Mutations in a minibinder against a germin-like protein

The target was a eukaryotic germin-like protein: MAMIQLGPCAMLPPHYHPRGSNYVVAIKGNTTTYMIQENGAPLVTELLTPGKMTIFPRASLHAMQNTGCGESQLVSALSSTDTGTHNFLNGLFQMPEVVVNAAFGSPEGGAMQWAGVVPAVGYGAMKGDAQCLARCESMNRDGKQ

The starting minibinder was: SLSYILSQAGEMTKKEAIEVLKQLKRYMREEEGDLGNARALQVIIDVIKEFPDDTEIQLYFNL

Co-folded model of the target and the binder:
């Protein structure tokens, strides 16, 4: 069991767990989750408010963001003590440059320029999307939440 | 059956949600032999028990 606590707009980036499923129930705030089970499956988007639960099946690509300007809190229960975590972008950019560039359809280069801006594994939650950040900054200036 | 358990997903009372999760936990343990998923479901059950009794619960099953 883990407690997930996210500040305004904070995001856990796209990742998956190789060896376990993740059961998540929201306790506080508004957290939006995104899940793709595999190529060809639809994007599942869910807004988790307190009392709402979702499941990220083993190996599903998923992310979550506090889409509110207050604190959000969730409980995460993993189906294994050794599920593994694979942050998608960190894994992708560990590949050789020639492979990454070719995978982007641009074997001449350019794609690897983004590797340097991906936060290291262990950085924790990201700042979140630009619209959320702008909205919450505007509300802070006006004294709104 | 799993189909039946999953067909109970959606908005429900706290008591109904706990019962659905217990059915899923039993299925995972007894039909799949999956003690890890069963244990994780028990954690979720214990968390839901701490909500006020009049809380509306939503279960999204992505299985």
């Amino acid at each position: 069991m883990a407690m997930i606590q996210l500040g305004p707009c904070a995001m856990l980036p796209p990742h998956y767990h190789p060896r376990g499923s993740n059961y998540v129930v929201a306790i506080k705030g508004n957290t939006t989750t995104y899940m793709i089970q595999e190529n060809g499956a639809p994007l599942v988007t869910e807004l988790l408010t307190p009392g709402k639960m979702t499941i990220f099946p083993r190996a599903s690509l998923h992310a979550m963001q506090n889409t509110g300007c207050g604190e959000s809190q969730l409980v995460s229960a993993l189906s294994s003590t050794d599920t593994g975590t694979h942050n998608f972008l960190n894994g992708l950019f560990q590949m050789p440059e020639v492979v990454v560039n070719a995978a982007f359809g641009s074997p001449e280069g350019g794609a690897m320029q983004w590797a340097g801006v991906v936060p290291a594994v262990g950085y924790g939650a990201m700042k979140g999307d630009a619209q959320c950040l702008a909205r919450c900054e505007s509300m802070n200036r006006d004294g709104k939440q | 059956s799993l189909s039946y358990i999953l067909s109970q997903a959606g908005e429900m009372t706290k008591k109904e949600a706990i019962e659905v999760l217990k059915q899923l936990k039993r299925y995972m343990r007894e039909e799949e032999g999956d003690l890890g998923n069963a244990r994780a479901l028990q954690v979720i059950i214990d968390v839901i028990k701490e909500f006020p009794d009049d809380t509306e619960i939503q279960l999204y099953f992505n299985l």

All structures were computer models, and all effects on binding were predicted from them rather than measured.

1. The binder mutations A40V+F51Y produced a large predicted loss, and the starting sequence remained the working design. Binder A40, in helix 3, had rested against target Y23 and A77, and loop residue F51 against target I27, P50 and G51. Valine added branching and tyrosine a hydroxyl. Either might have disturbed a close fit, but the mutant could not be placed reliably on the target.

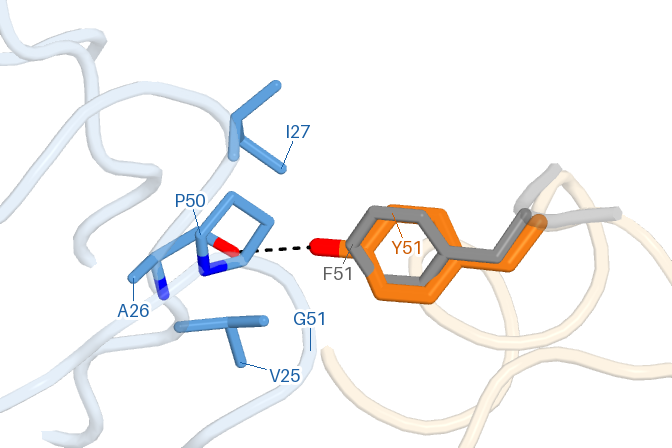
F51Y is shown near target I27, P50 and G51, with the old side chain gray, the new one orange and target residues blue. These views use one predicted model apiece and draw its polar contacts as dashes; the text follows the consensus of the predictions, so the two can differ.

2. E32D+Q58E+Y60F left predicted binding about level and was not retained. In the binder's C-terminal loop, E58 kept the backbone hydrogen bonds to target G51 and M53 and added a salt bridge to target K52. F60 preserved the tyrosine's contacts with target E46, L48, K52, M53 and T54, suggesting that the hydroxyl was dispensable. Position 32, in helix 2, made no consistent contact in either form.

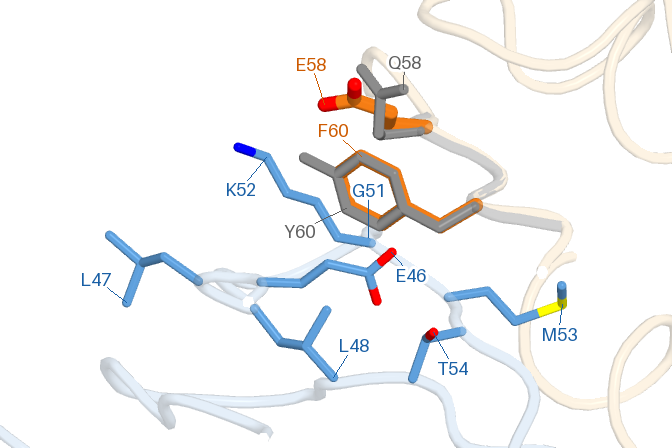
Q58E and Y60F are shown with target E46, L48 and G51 to T54.

3. E32D+N37S was predicted to boost binding and became the working design. The smaller serine in helix 3 still touched and hydrogen-bonded to target Y23, but gave up target S79. Elsewhere, binder L21 reached target M53, binder N62 gained a hydrogen bond to target E46, and binder I44 exchanged target A77 for V24. Since D32 stayed out of the interface, serine was the likelier cause, although it was not tested alone.

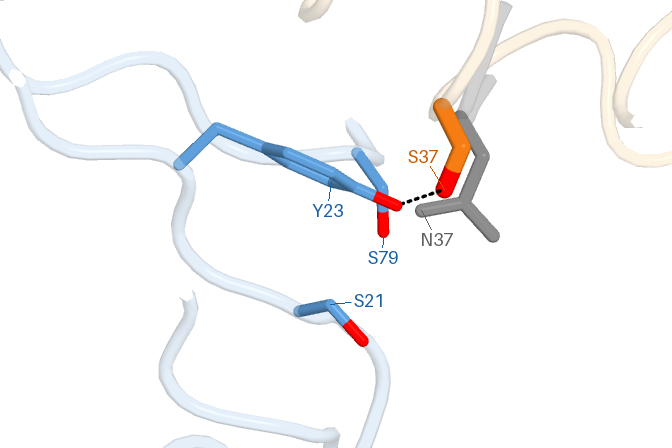
N37S is shown beside target S21, Y23 and S79.

4. With D34E+G36P+S37L, the modelled interaction became much weaker, and the mutations were dropped. Binder D34 and G36 had only grazed the target around S79, whereas S37 had hydrogen-bonded to target Y23. Leucine's side chain could not supply that bond, and proline may have constrained the early part of helix 3. No dependable bound structure emerged to separate these possibilities.

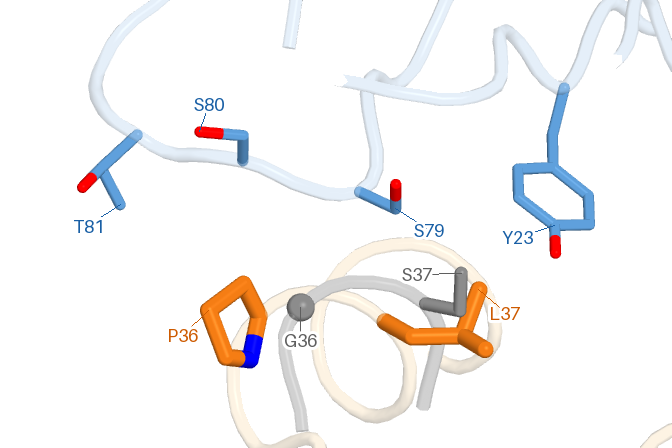
G36P and S37L are shown with target Y23, S79, S80 and T81.

5. A40L+L63V greatly underperformed the working design in silico and was discarded. Leucine put a much larger side chain where alanine had met target Y23 and A77, while valine shortened the binder's last residue, which had touched target I55. The mutant's placement was uncertain, so crowding at position 40 was only an inference, though one consistent with round 1.

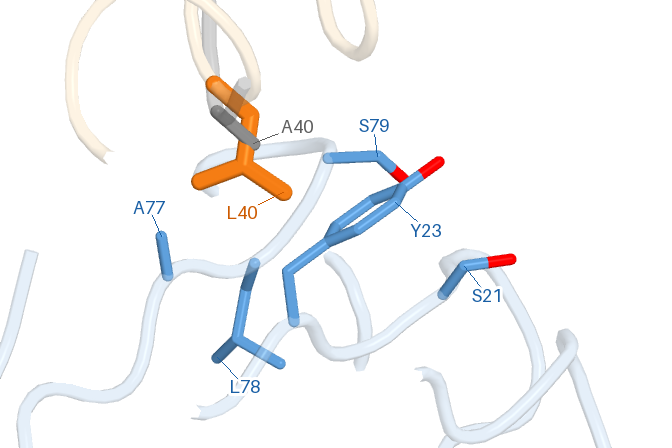
A40L is shown among target Y23, A77, L78 and S79.

6. Q58E+Y60F, now made on the design carrying D32 and S37, again left predicted affinity essentially unchanged and was not kept. E58 formed the salt bridge with target K52, and F60 held the tyrosine's contacts, including the backbone hydrogen bond to target M53. The new charge pair may have done little more than repay the cost of displacing water.

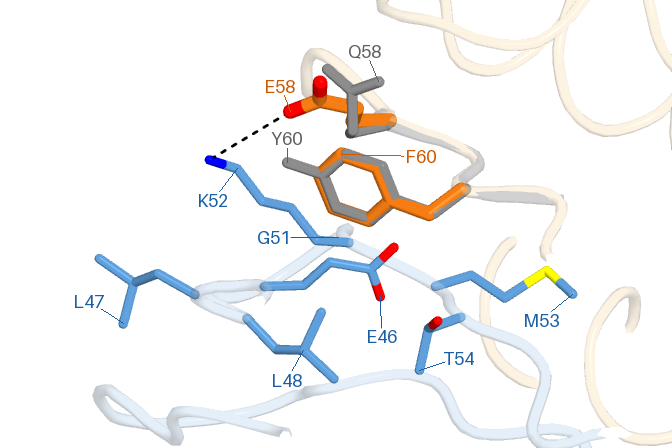
Q58E and Y60F are shown along target G51 to T54, with E46 and L48 nearby.

7. A40D+V43I was expected to reduce affinity sharply and was rejected. Both sites lay in helix 3 against target A77, with A40 also meeting target Y23 and V43 meeting target M1. Burying a carboxylate in place of a methyl group would probably be costly, and isoleucine added bulk nearby, but no reliable complex was obtained to confirm either effect.

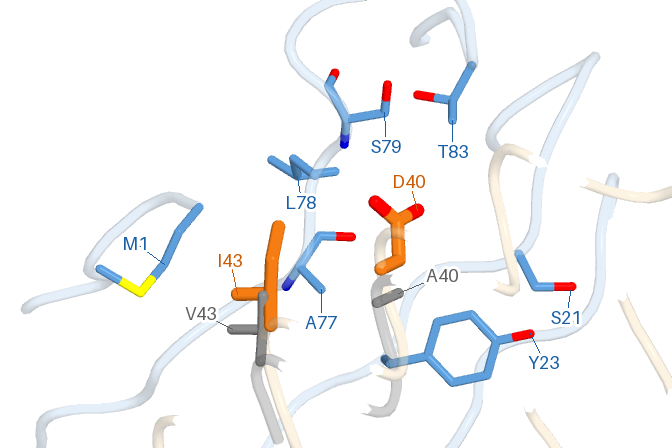
A40D and V43I are shown with target M1, Y23 and A77.

8. M28Q+G36A+Q58Y brought a large predicted loss, leaving the working design as it was. A36 gained contact with target S79, and Y58 kept the backbone bonds and the contact with target K52. However, position 28 in helix 2 lost its faint touch on target Y23, and binder S37 lost both its packing and its hydrogen bond there. Disengagement from Y23 was a plausible cause, though not traceable to one mutation.

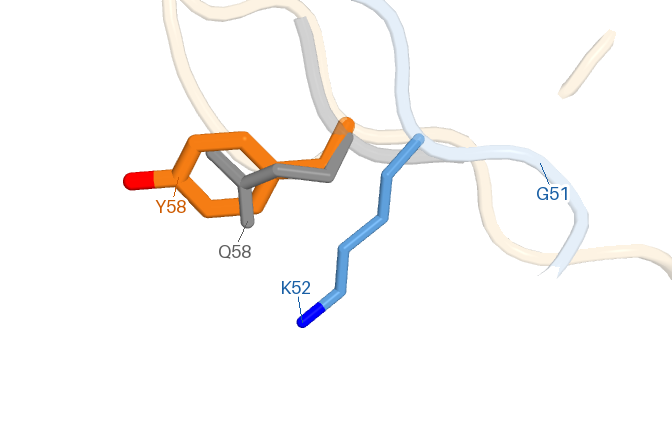
Q58Y is shown beside target G51 and K52.

9. A40W+Y60N was predicted to diminish binding severely and was set aside. No credible bound arrangement was found. Tryptophan was probably too large for alanine's place against target Y23 and A77, while asparagine removed the ring that had spanned target E46, L48 and K52 to T54. Either change could have accounted for the result.

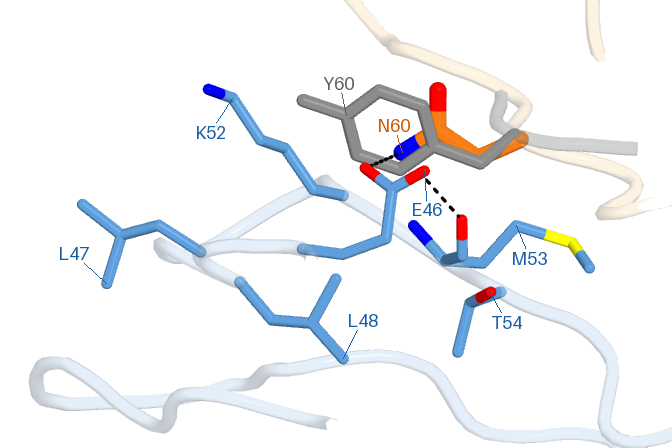
Y60N is shown with target E46, L48, K52, M53 and T54.

10. M28L+V43W+I48M made the modelled interaction far weaker and was not carried forward. L28 still only brushed target Y23, W43 retained target M1 and A77, and M48 in helix 3 reached target M53. Meanwhile, binder I44 and F61 both lost M53, and I44 shifted from target V24 to A77. The new side chains may have displaced better-fitting neighbours.

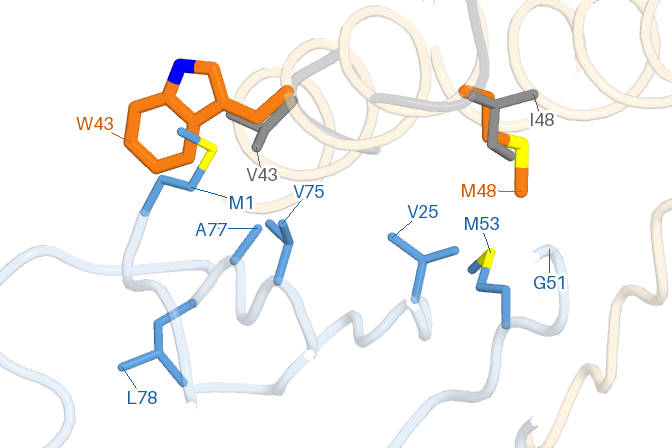
V43W and I48M are shown among target M1, V25, M53 and A77.

11. E56R+F61K fell far below the working design in silico and was abandoned. Loop position 56 remained at the margin of target P50 and G51. F61 had lain against target M53 and I55, whereas lysine found no lasting contact, and binder Q58 also lost its packing with target K52. Replacing an aromatic ring with a charge at a hydrophobic patch seemed the likelier cause.

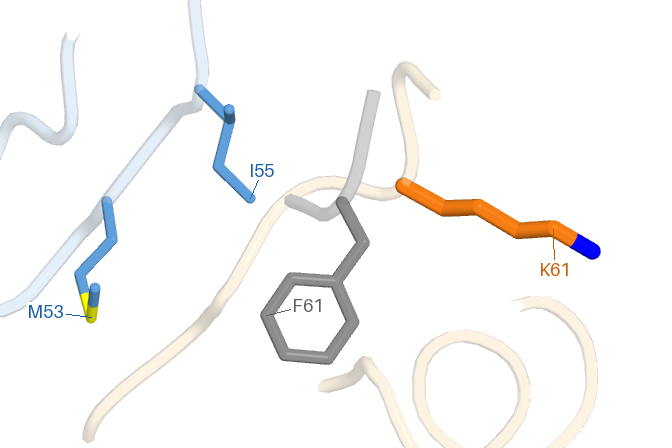
F61K is shown beside target M53 and I55.

12. A large predicted loss followed S37I+D54N, and neither mutation was kept. Isoleucine touched target Y23 without hydrogen-bonding to it, and the contacts gained in round 3 by binder L21, I44 and N62 disappeared. Loop position 54 made no consistent contact before or after. Together with round 4, this suggested a preference for a small polar residue at position 37.

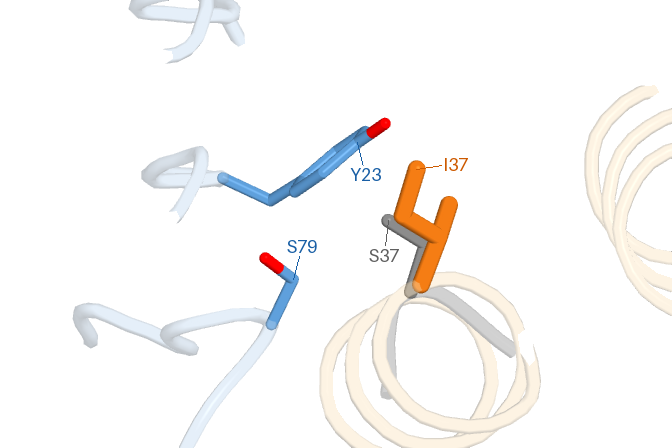
S37I is shown with target Y23 and S79.

13. A9G+Q58E+Y60F was expected to enhance affinity and became the working design. As before, E58 added the salt bridge to target K52, and F60 preserved the aromatic contacts. The only difference from the neutral variant of round 6 was A9G, in a binder loop that did not engage the target. The contacts therefore did not explain the gain, and whether glycine would help without the other two mutations remained unknown.

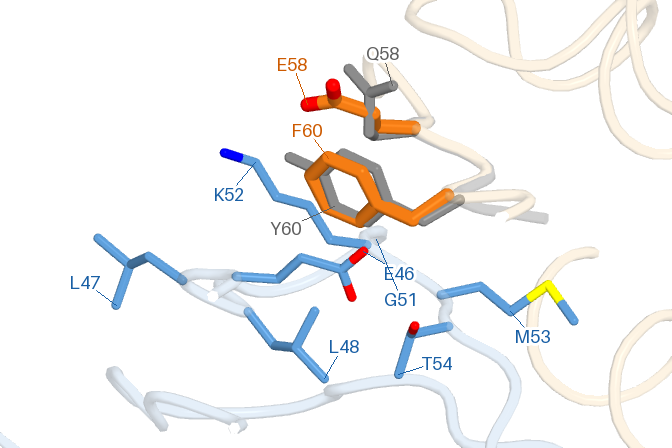
Q58E and Y60F are shown against target E46, L48, K52 and M53.

14. M12K+L21M gave a predicted gain, and both mutations joined the working design. Methionine in helix 2 kept leucine's contact with target M53, loop position 12 stayed clear of the target, and binder I44 lost its contact with M53. The more flexible side chain may have fitted better, but no new contact accounted for the gain, and neither mutation was isolated.

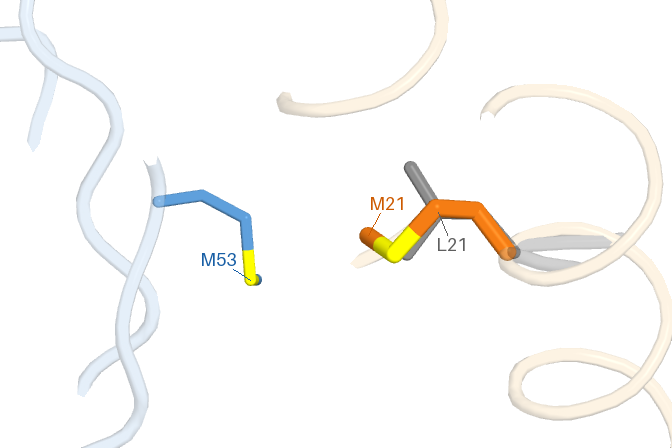
L21M is shown next to target M53.

15. I44F+E58Y+F60Q was predicted to diminish binding greatly and was rejected. I44, in helix 3, had sat against target strand residues Y23, V24 and V25, where phenylalanine may have been too bulky. The other mutations removed the charge paired with target K52 and the ring at position 60. With no trustworthy model of the complex, their contributions remained unresolved.

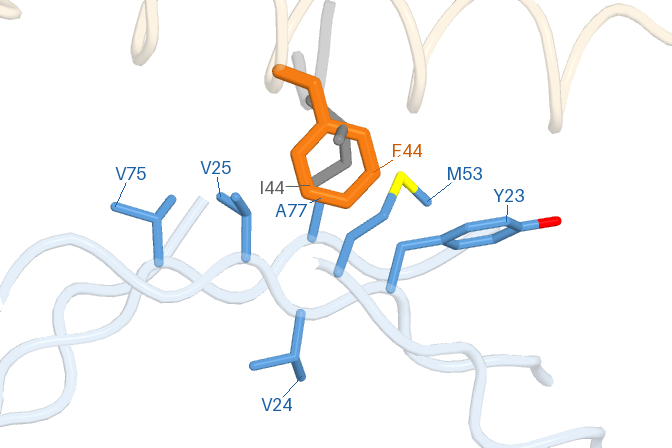
I44F is shown among target Y23, V24, V25, M53 and A77.

16. F51L+E58G performed about the same in silico, and the working design stood. Leucine only skimmed target I27 and G51. Glycine lost the packing and salt bridge with target K52 but kept the backbone bonds to target G51 and M53. Binder F60 lost packing against target M53 and T54. New backbone hydrogen bonds, from binder E56 to target K52 and binder F60 to target T54, may have compensated.

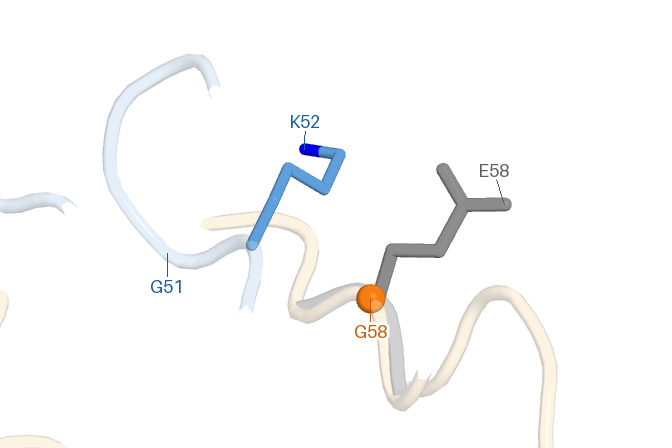
E58G is shown beside target G51 and K52.

The best design came from round 14, carried A9G+M12K+L21M+E32D+N37S+Q58E+Y60F, and had a confidently modelled interface with far stronger predicted binding than the start: SLSYILSQGGEKTKKEAIEVMKQLKRYMREEDGDLGSARALQVIIDVIKEFPDDTEIELFFNL

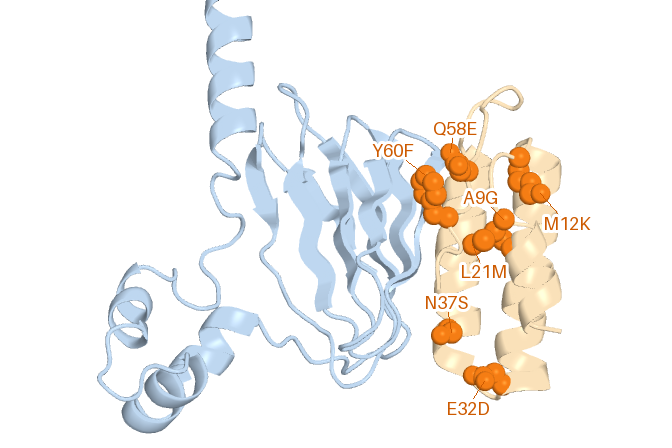
The final complex is shown with the target pale blue, the binder pale orange and side chains that differ from the start as orange spheres.

The predictions favored a binder that engaged this target mainly through helix 3 and the C-terminal loop. On the helix, they favored a small hydrogen-bonding residue at position 37, facing target Y23, and compact aliphatic residues at A40, L41, V43, I44 and V47, covering the surface around target Y23, V25, V75 and A77. Every variant that enlarged position 40, 43 or 44, replaced G36, or made position 37 hydrophobic fared much worse, although each also carried other mutations.

In the loop, the favored designs paired the backbone of positions 58 and 60 with target G51 and M53 and hydrogen-bonded N62 to target E46. They kept aromatic rings at positions 60 and 61, which joined binder L59 and M21 around target M53. Polar or charged replacements for those rings appeared only in variants with large predicted losses and seemed best avoided. The ring of binder F51 and the salt bridge from E58 looked less essential, since both could be given up together with little predicted change.